# Editing an antibody Fv against a Bacteroidales PqqD family protein

The only tryptophan in the target sequence, from a Bacteroidales PqqD family protein, lay on a helix in the modelled binding site. The rest of the site mixed charged and polar groups with hydrophobic side chains. All structures and binding effects here were computed, and none of these antibodies was made or assayed.

Target: MKIDNNYKLRDIAGECIVVNQGTEQVSMTRIISLNESARTLYEALQGKDFETEDAAKVLVDTYQISQEQALTDAAKWISGLQKCGIIE

Starting Fv: VH: QVQLVQSGAEVKKPGSSVKVSCKASGGTFYDARISWVRQAPGQGLEYLGYIGTLRGTTRYNQKFKGRVTITADKSTSTAYMELSSLRSEDTAVYYCARNGDFYEYYTPFAYWGQGTMVTVSS VL: DVVMTQSPLSLPVTLGQPASISCRSSQSLELLPGYYNLYWFQQRPGQSPRRLIYKASNRSSGVPDRFSGSGSGTDFTLKISRVEAEDVGVYYCMQSREFPYTFGQGTKLEIK

Structure prediction before any mutation:
Amino acid sequence: MKIDNNYKLRDIAGECIVVNQGTEQVSMTRIISLNESARTLYEALQGKDFETEDAAKVLVDTYQISQEQALTDAAKWISGLQKCGIIE
Amino acid sequence: QVQLVQSGAEVKKPGSSVKVSCKASGGTFYDARISWVRQAPGQGLEYLGYIGTLRGTTRYNQKFKGRVTITADKSTSTAYMELSSLRSEDTAVYYCARNGDFYEYYTPFAYWGQGTMVTVSS
Amino acid sequence: DVVMTQSPLSLPVTLGQPASISCRSSQSLELLPGYYNLYWFQQRPGQSPRRLIYKASNRSSGVPDRFSGSGSGTDFTLKISRVEAEDVGVYYCMQSREFPYTFGQGTKLEIK
């Protein structure tokens, strides 16, 4: 799976926001704010083909959480961004 | 499926301190924002501050001027709020609240604890 | 601090009729064009607050579609299209555009 290249991260008013670069419209229906771990996943995996296990490894290596917690969180992160069309 | 369970009611004397706990289950506690809000009897809601659990970064409403300390213990998935130098005006229900999970990140107060009544009386 | 002003403060409503609650901020809550750091909460008698609306117009999970939020800049509205008995309680707006986060005074909705 991949992150769609049209979506970029922006820091706005202290929030990390995923923004669709392919539209000139300033009003957007899909505004996603990322916490720090979700941003870390986005930055590590953008531009790559990846599976859930790759995302889980990023979390384990970065935050020293259990493999079980990392797989659960990676799956939720992927599912959330797939529902918004950000991960294809 | 995030749940926040707070510690029980407390009765305190003026000048003492109180520490309220907020145990989280479900969600990603290692990278959460836990906020504390109070409500005096018959009054509205008042924001105290937050902790980001990943780095322990805190931010406090300056109105409380160093009387509030917010902490978190990742090993027990529990946040704490301590209010020192208690006054009768601090009598309130104290709530913890957590930001949304995943694509609701940084959206405040998605989940609320049941509240903890703190009564300050001599 | 950003001041949040609600009106009305008391709102008696007949069952099945619409209700509307206004919230005004002392400064713009705009995060991005079309997106505002404005939130609505419901507090039923004896219960914790429950988030209804985030980012001015988005319903939280499990919130009935009779609740809707709208507005921009400094002026925001919560609407209930058909008031039901379980809608009794106090409604608060809140901003998170500037720290500290601040709430409106609350609007008490009652069935008359």

Numbering is sequential along each chain. Binder residues carry VH or VL, and unprefixed residues belong to the target. Each mutant was compared with its parent, the best design up to that point.

## 1. VH 102, VL 35 and 55

VH p.Phe102Ile + VL p.Tyr35Pro + VL p.Lys55Leu was predicted to be deleterious. In CDR-H3, isoleucine kept phenylalanine's contact with Trp77 and reached Ala38, but lost Asp73 and Lys76. Proline gave up tyrosine's hydrogen bonds to the Met28 and Thr29 backbone, and leucine could not replace lysine's salt bridge to Glu15. The pose also shifted, further obscuring each edit's role.

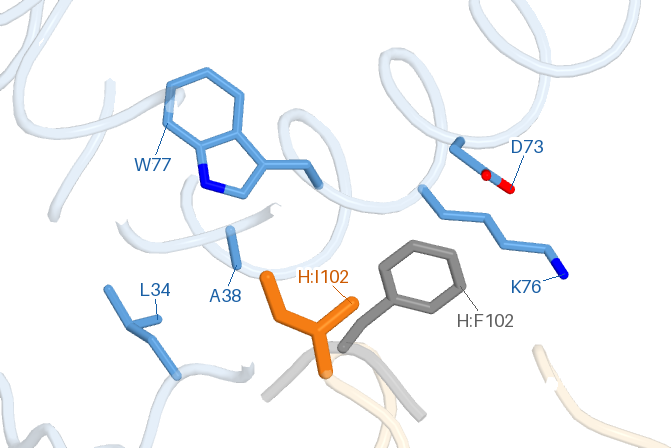
VH p.Phe102Ile, with the old side chain gray, the new one orange, and target residues including Asp73, Lys76 and Trp77 blue. Here and below, any dashes link polar atoms that lie close in one sampled model; the text goes by what most predictions agree on, which may be fewer bonds.

## 2. VH 27, VL 31

Computed binding went down with VH p.Gly27Leu + VL p.Leu31Trp. The new leucine found no stable partner. In CDR-L1, tryptophan retained Ile17 but lost Ile12, and VL Asn37 lost its hydrogen bond to Glu15. The indole may have been too bulky here.

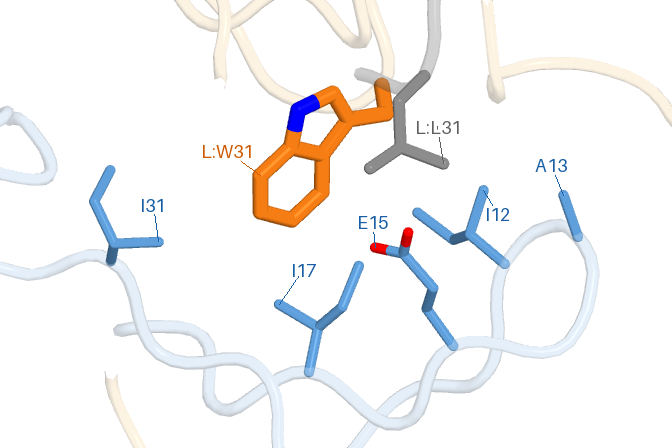
VL p.Leu31Trp near target Ile12, Glu15 and Ile17.

## 3. VH 31 and 106

VH p.Asp31Gln + VH p.Tyr106Phe weakened the modelled interaction. VH Asp31 in CDR-H1 had hydrogen-bonded to Asn35, Ser37 and the backbone of Glu36 and Ser37, whereas glutamine held only Ser37. Aspartate suits the exposed backbone NH groups at the start of a helix, which may explain the loss. Phenylalanine also gave up tyrosine's contact with Asn35.

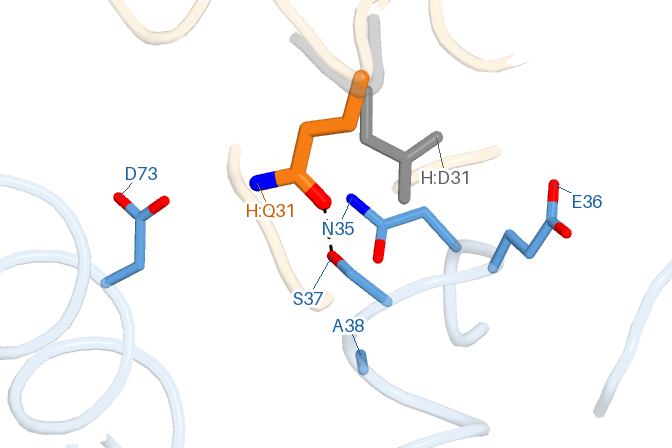
VH p.Asp31Gln beside target Asn35, Glu36 and Ser37.

## 4. VH 30, 31 and 103

VH p.Tyr30Phe + VH p.Asp31Glu + VH p.Tyr103Thr was predicted to be very harmful. The mutant could not be placed reliably, so its contacts were unknown. In the parent, VH Tyr30 had hydrogen-bonded to Asp73, VH Asp31 had engaged Asn35 through Ser37, and VH Tyr103 had rested on Gly80. Disturbing two adjacent polar anchors may have been costly.

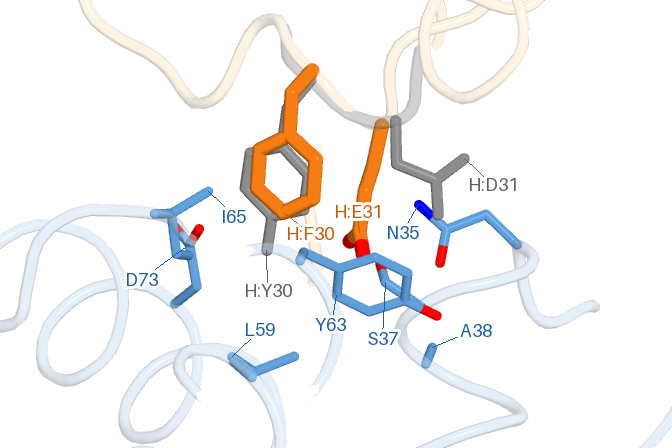
VH p.Tyr30Phe + VH p.Asp31Glu laid onto the parent's pose, near target Asn35, Ser37 and Asp73.

## 5. VH 106, VL 31

VH p.Tyr106His + VL p.Leu31Ile was predicted to be beneficial, and this mutant became the parent. Histidine in CDR-H3 traded contact with Glu15 for Leu34 and formed a backbone-to-backbone hydrogen bond with Ser33. Its smaller ring perhaps let the loop settle against the target strand. Isoleucine kept Ile12 but not Ile17, and neither edit was assessed alone.

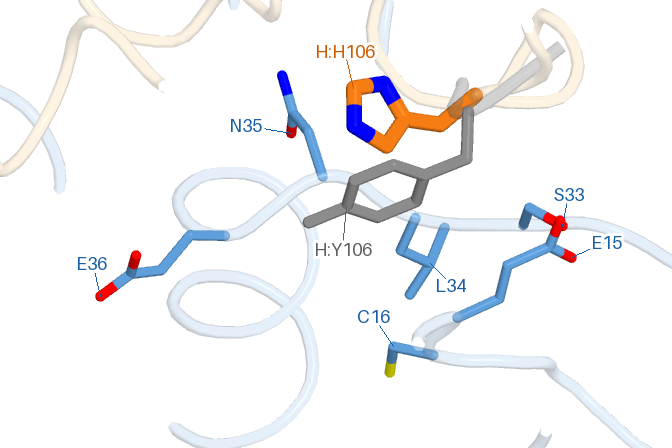
VH p.Tyr106His alongside target Ser33, Leu34 and Asn35.

## 6. VH 103 and 105, VL 98

With VH p.Tyr103Asp + VH p.Tyr105Phe + VL p.Glu98Gln, computed binding went up, and all three edits were kept. Phenylalanine lost tyrosine's hydrogen bond to Arg30 but added Gly80 and Cys84 to its packing against Arg30 and Ile32. Aspartate left Gly80 and stayed against Lys76, which gained a salt bridge from VH Asp101. Both nonpolar packing and charge pairing could have helped. VL position 98 made no lasting contact before or after.

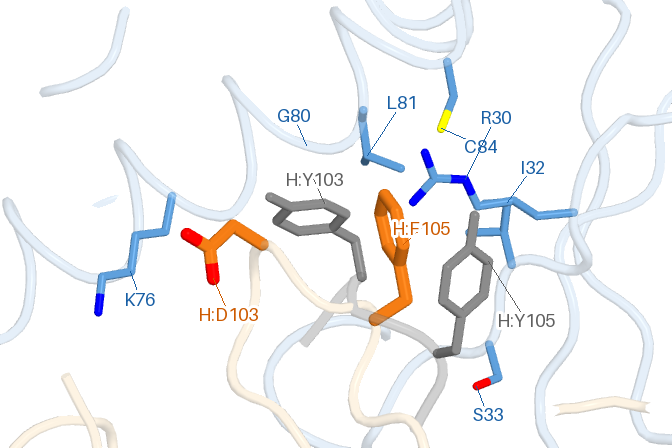
VH p.Tyr103Asp + VH p.Tyr105Phe with target Ile32, Lys76, Gly80 and Cys84.

## 7. VH 54 and 106, VL 54

VH p.Leu54Phe + VH p.His106Thr + VL p.Tyr54Ile made the modelled interaction much weaker. In CDR-H2, phenylalanine kept Tyr63 but lost Glu36. Threonine hydrogen-bonded to the Ser33 and Asn35 backbone but lacked histidine's packing against Leu34 and Ala38, and VH Asp31 lost a hydrogen bond to Asn35. The VL framework edit removed a glancing contact with Arg30. The new bonds apparently could not offset these losses.

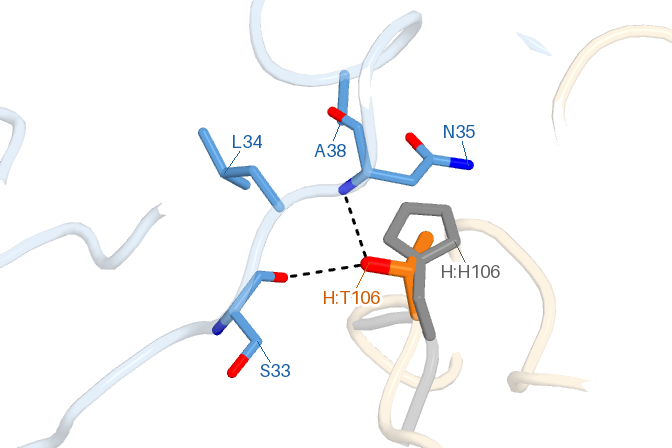
VH p.His106Thr among target Ser33, Leu34, Asn35 and Ala38.

## 8. VH 28 and 52, VL 31

VH p.Thr28Ser + VH p.Gly52Ile + VL p.Ile31Lys was predicted to be helpful and was carried forward. Where VL Ile31 had simply touched Ala13, lysine added a hydrogen bond to its backbone and a salt bridge to Glu15. VL Tyr35 also bonded to Glu15. This polar cluster plausibly contributed, although the edits were not separated. Serine lost threonine's hydrogen bond to Asp73, the VH Gly27 backbone gained one to Gln69, and VH Ile52 had no consistent target partner.

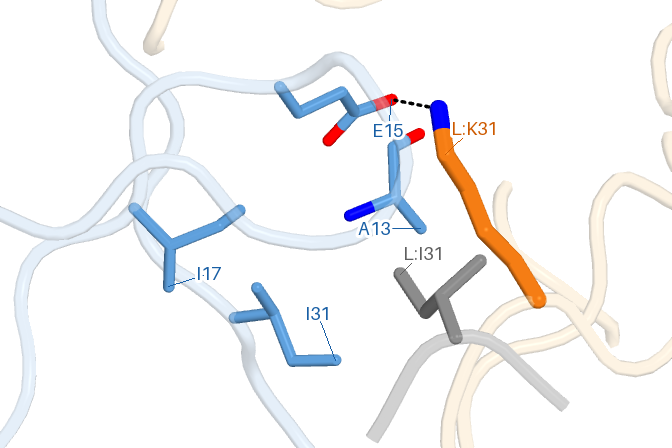
VL p.Ile31Lys near target Ala13 and Glu15.

## 9. VH 30 and 106, VL 31

VH p.Tyr30Arg + VH p.His106Tyr + VL p.Lys31Leu sent computed binding sharply down. Arginine formed a salt bridge with Asp73 but lost tyrosine's packing against Tyr63. Leucine touched Ile12 in place of lysine's bonds to Ala13 and Glu15. VH Tyr106 preserved histidine's packing without its hydrogen bond to Asn35. One new salt bridge seemed a poor exchange for these contacts.

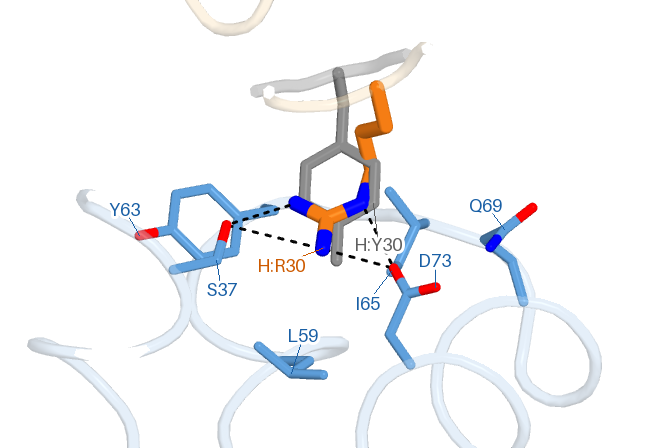
VH p.Tyr30Arg with target Ser37, Tyr63, Ile65 and Asp73.

## 10. VH 27, 31 and 55

VH p.Gly27Ser + VH p.Asp31Trp + VH p.Arg55Asn was predicted to be strongly deleterious. Tryptophan only grazed Asn35 and Ser37, where aspartate had made several hydrogen bonds. The short, neutral asparagine lost arginine's salt bridge to Glu36, and serine lost glycine's backbone bond to Gln69. Stripping polar partners from the start of the helix was a likely cause.

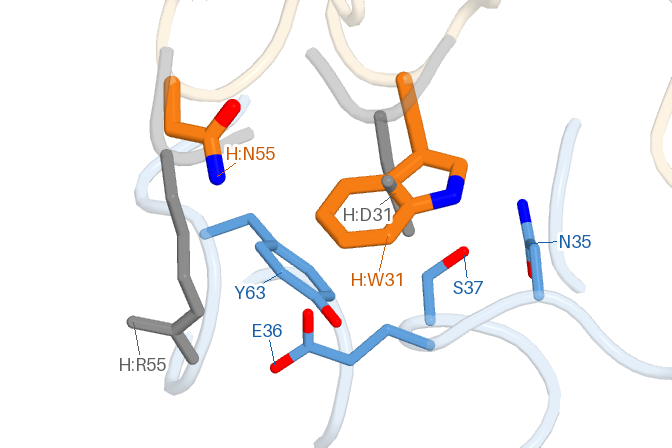
VH p.Asp31Trp + VH p.Arg55Asn near target Asn35, Glu36 and Ser37.

## 11. VH 103 and 106, VL 34

With VH p.Asp103Gly + VH p.His106Tyr + VL p.Gly34Asn, the modelled interaction got weaker. Glycine merely brushed Lys76, against which aspartate had packed. Tyrosine reproduced histidine's contacts, this time including the Asn35 hydrogen bond, and asparagine lost only a faint touch on Met28. The contacts explained little, though glycine may have loosened CDR-H3.

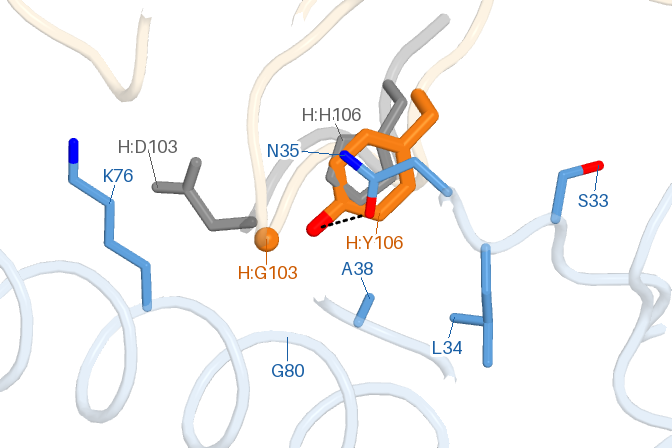
VH p.Asp103Gly + VH p.His106Tyr with target Leu34, Asn35 and Lys76.

## 12. VH 31 and 54, VL 33

VH p.Asp31Glu + VH p.Leu54Ile + VL p.Pro33Glu was predicted to be highly harmful. VH Glu31 still hydrogen-bonded to Asn35 and Ser37, but its longer side chain brought negative charge close to Glu36, suggesting repulsion. Neighbouring VH Tyr30 lost its packing on Asp73. The other two positions kept their contacts, although replacing proline could have altered CDR-L1's flexibility.

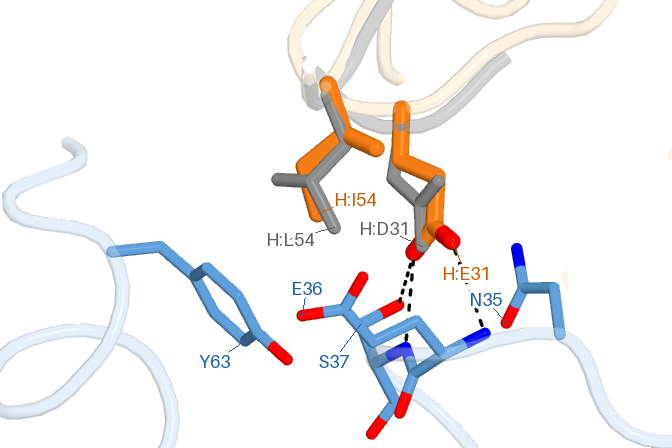
VH p.Asp31Glu + VH p.Leu54Ile beside target Asn35, Glu36, Ser37 and Tyr63.

## 13. VH 30 and 105

After VH p.Tyr30Ser + VH p.Phe105Asn, computed binding fell steeply. Serine kept the Asp73 hydrogen bond but no longer reached Tyr63. Asparagine bonded to the Ile31 and Ser33 backbone, leaving the patch of Ile32, Gly80, Leu81 and Cys84 that phenylalanine had covered. The salt bridge from VH Asp101 to Lys76 also disappeared. Small polar groups seemed unable to substitute for the two rings.

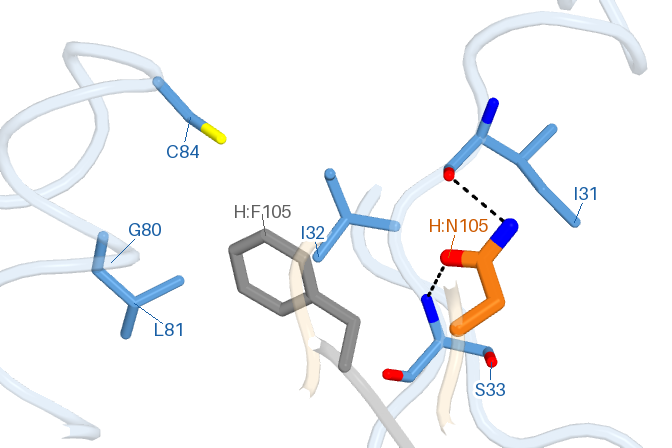
VH p.Phe105Asn with target Ile32, Ser33, Leu81 and Cys84.

## 14. VH 28 and 102, VL 35

VH p.Ser28Leu + VH p.Phe102Val + VL p.Tyr35Val was predicted to be harmful. VH Phe102 had spanned Ser37, Ala38, Asp73, Lys76 and Trp77, while valine reached only Gly80. VL Val35 lost tyrosine's contacts with Glu15 and Ile31. Leucine gained packing on Asp73, apparently too little to compensate.

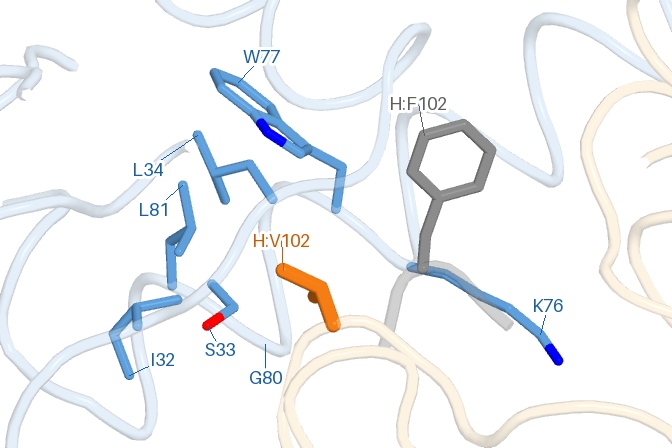
VH p.Phe102Val near target Lys76, Trp77 and Gly80.

## 15. VH 31, 102 and 103

VH p.Asp31Ser + VH p.Phe102Ser + VH p.Asp103Tyr greatly weakened the modelled interaction, and no trustworthy pose emerged. The edits replaced the carboxylate at Asn35 and Ser37, the ring on Trp77 and the acid beside Lys76. Tyrosine at VH 103 had allowed a defined pose in earlier designs, so the serines were the likelier cause.

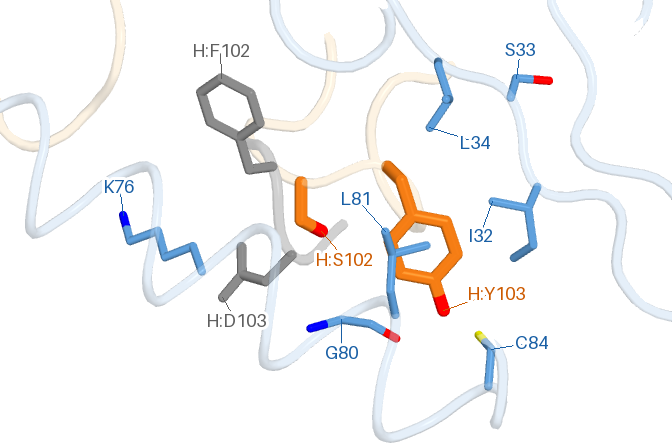
VH p.Phe102Ser + VH p.Asp103Tyr laid onto the parent's pose, near target Leu34, Lys76 and Gly80.

## The final design and what the target favored

Mutant 8 was the best design overall, with far better predicted binding than the start. It accumulated VH p.Thr28Ser + p.Gly52Ile + p.Tyr103Asp + p.Tyr105Phe + p.Tyr106His and VL p.Leu31Lys + p.Glu98Gln.

Final Fv: VH: QVQLVQSGAEVKKPGSSVKVSCKASGGSFYDARISWVRQAPGQGLEYLGYIITLRGTTRYNQKFKGRVTITADKSTSTAYMELSSLRSEDTAVYYCARNGDFDEFHTPFAYWGQGTMVTVSS VL: DVVMTQSPLSLPVTLGQPASISCRSSQSLEKLPGYYNLYWFQQRPGQSPRRLIYKASNRSSGVPDRFSGSGSGTDFTLKISRVEAEDVGVYYCMQSRQFPYTFGQGTKLEIK

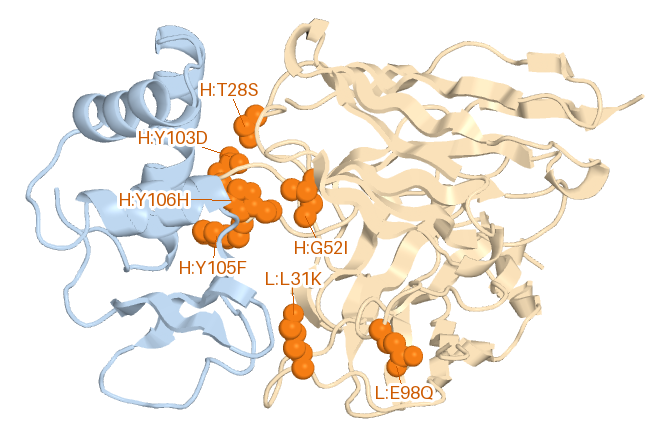
The final complex, with the target pale blue, the binder pale orange, and side chains that differ from the start as orange spheres.

Because edits always came in groups, preferences at single positions remained inferences. The predictions favored aromatic rings at three places: VH Phe102 across Trp77 and its neighbours, VH Phe105 on the patch around Ile32 and Leu81, and VH Tyr30 against Tyr63 and Ile65 with a hydrogen bond to Asp73. At VH 106 they favored histidine, which packed on Leu34 and Ala38 while bonding to Asn35.

Among polar groups, they favored the short acid VH Asp31 at Asn35 and Ser37; every mutant replacing it fared worse, even with glutamate. They also favored complementary charges: VH Arg55 at Glu36, VH Asp101 and VH Asp103 near Lys76, and VL Lys31 at Glu15, supported by VL Tyr35. They disfavored swapping the anchoring rings for small or aliphatic side chains, pushing an acid toward Glu36, and giving up broad packing for a new hydrogen bond or salt bridge.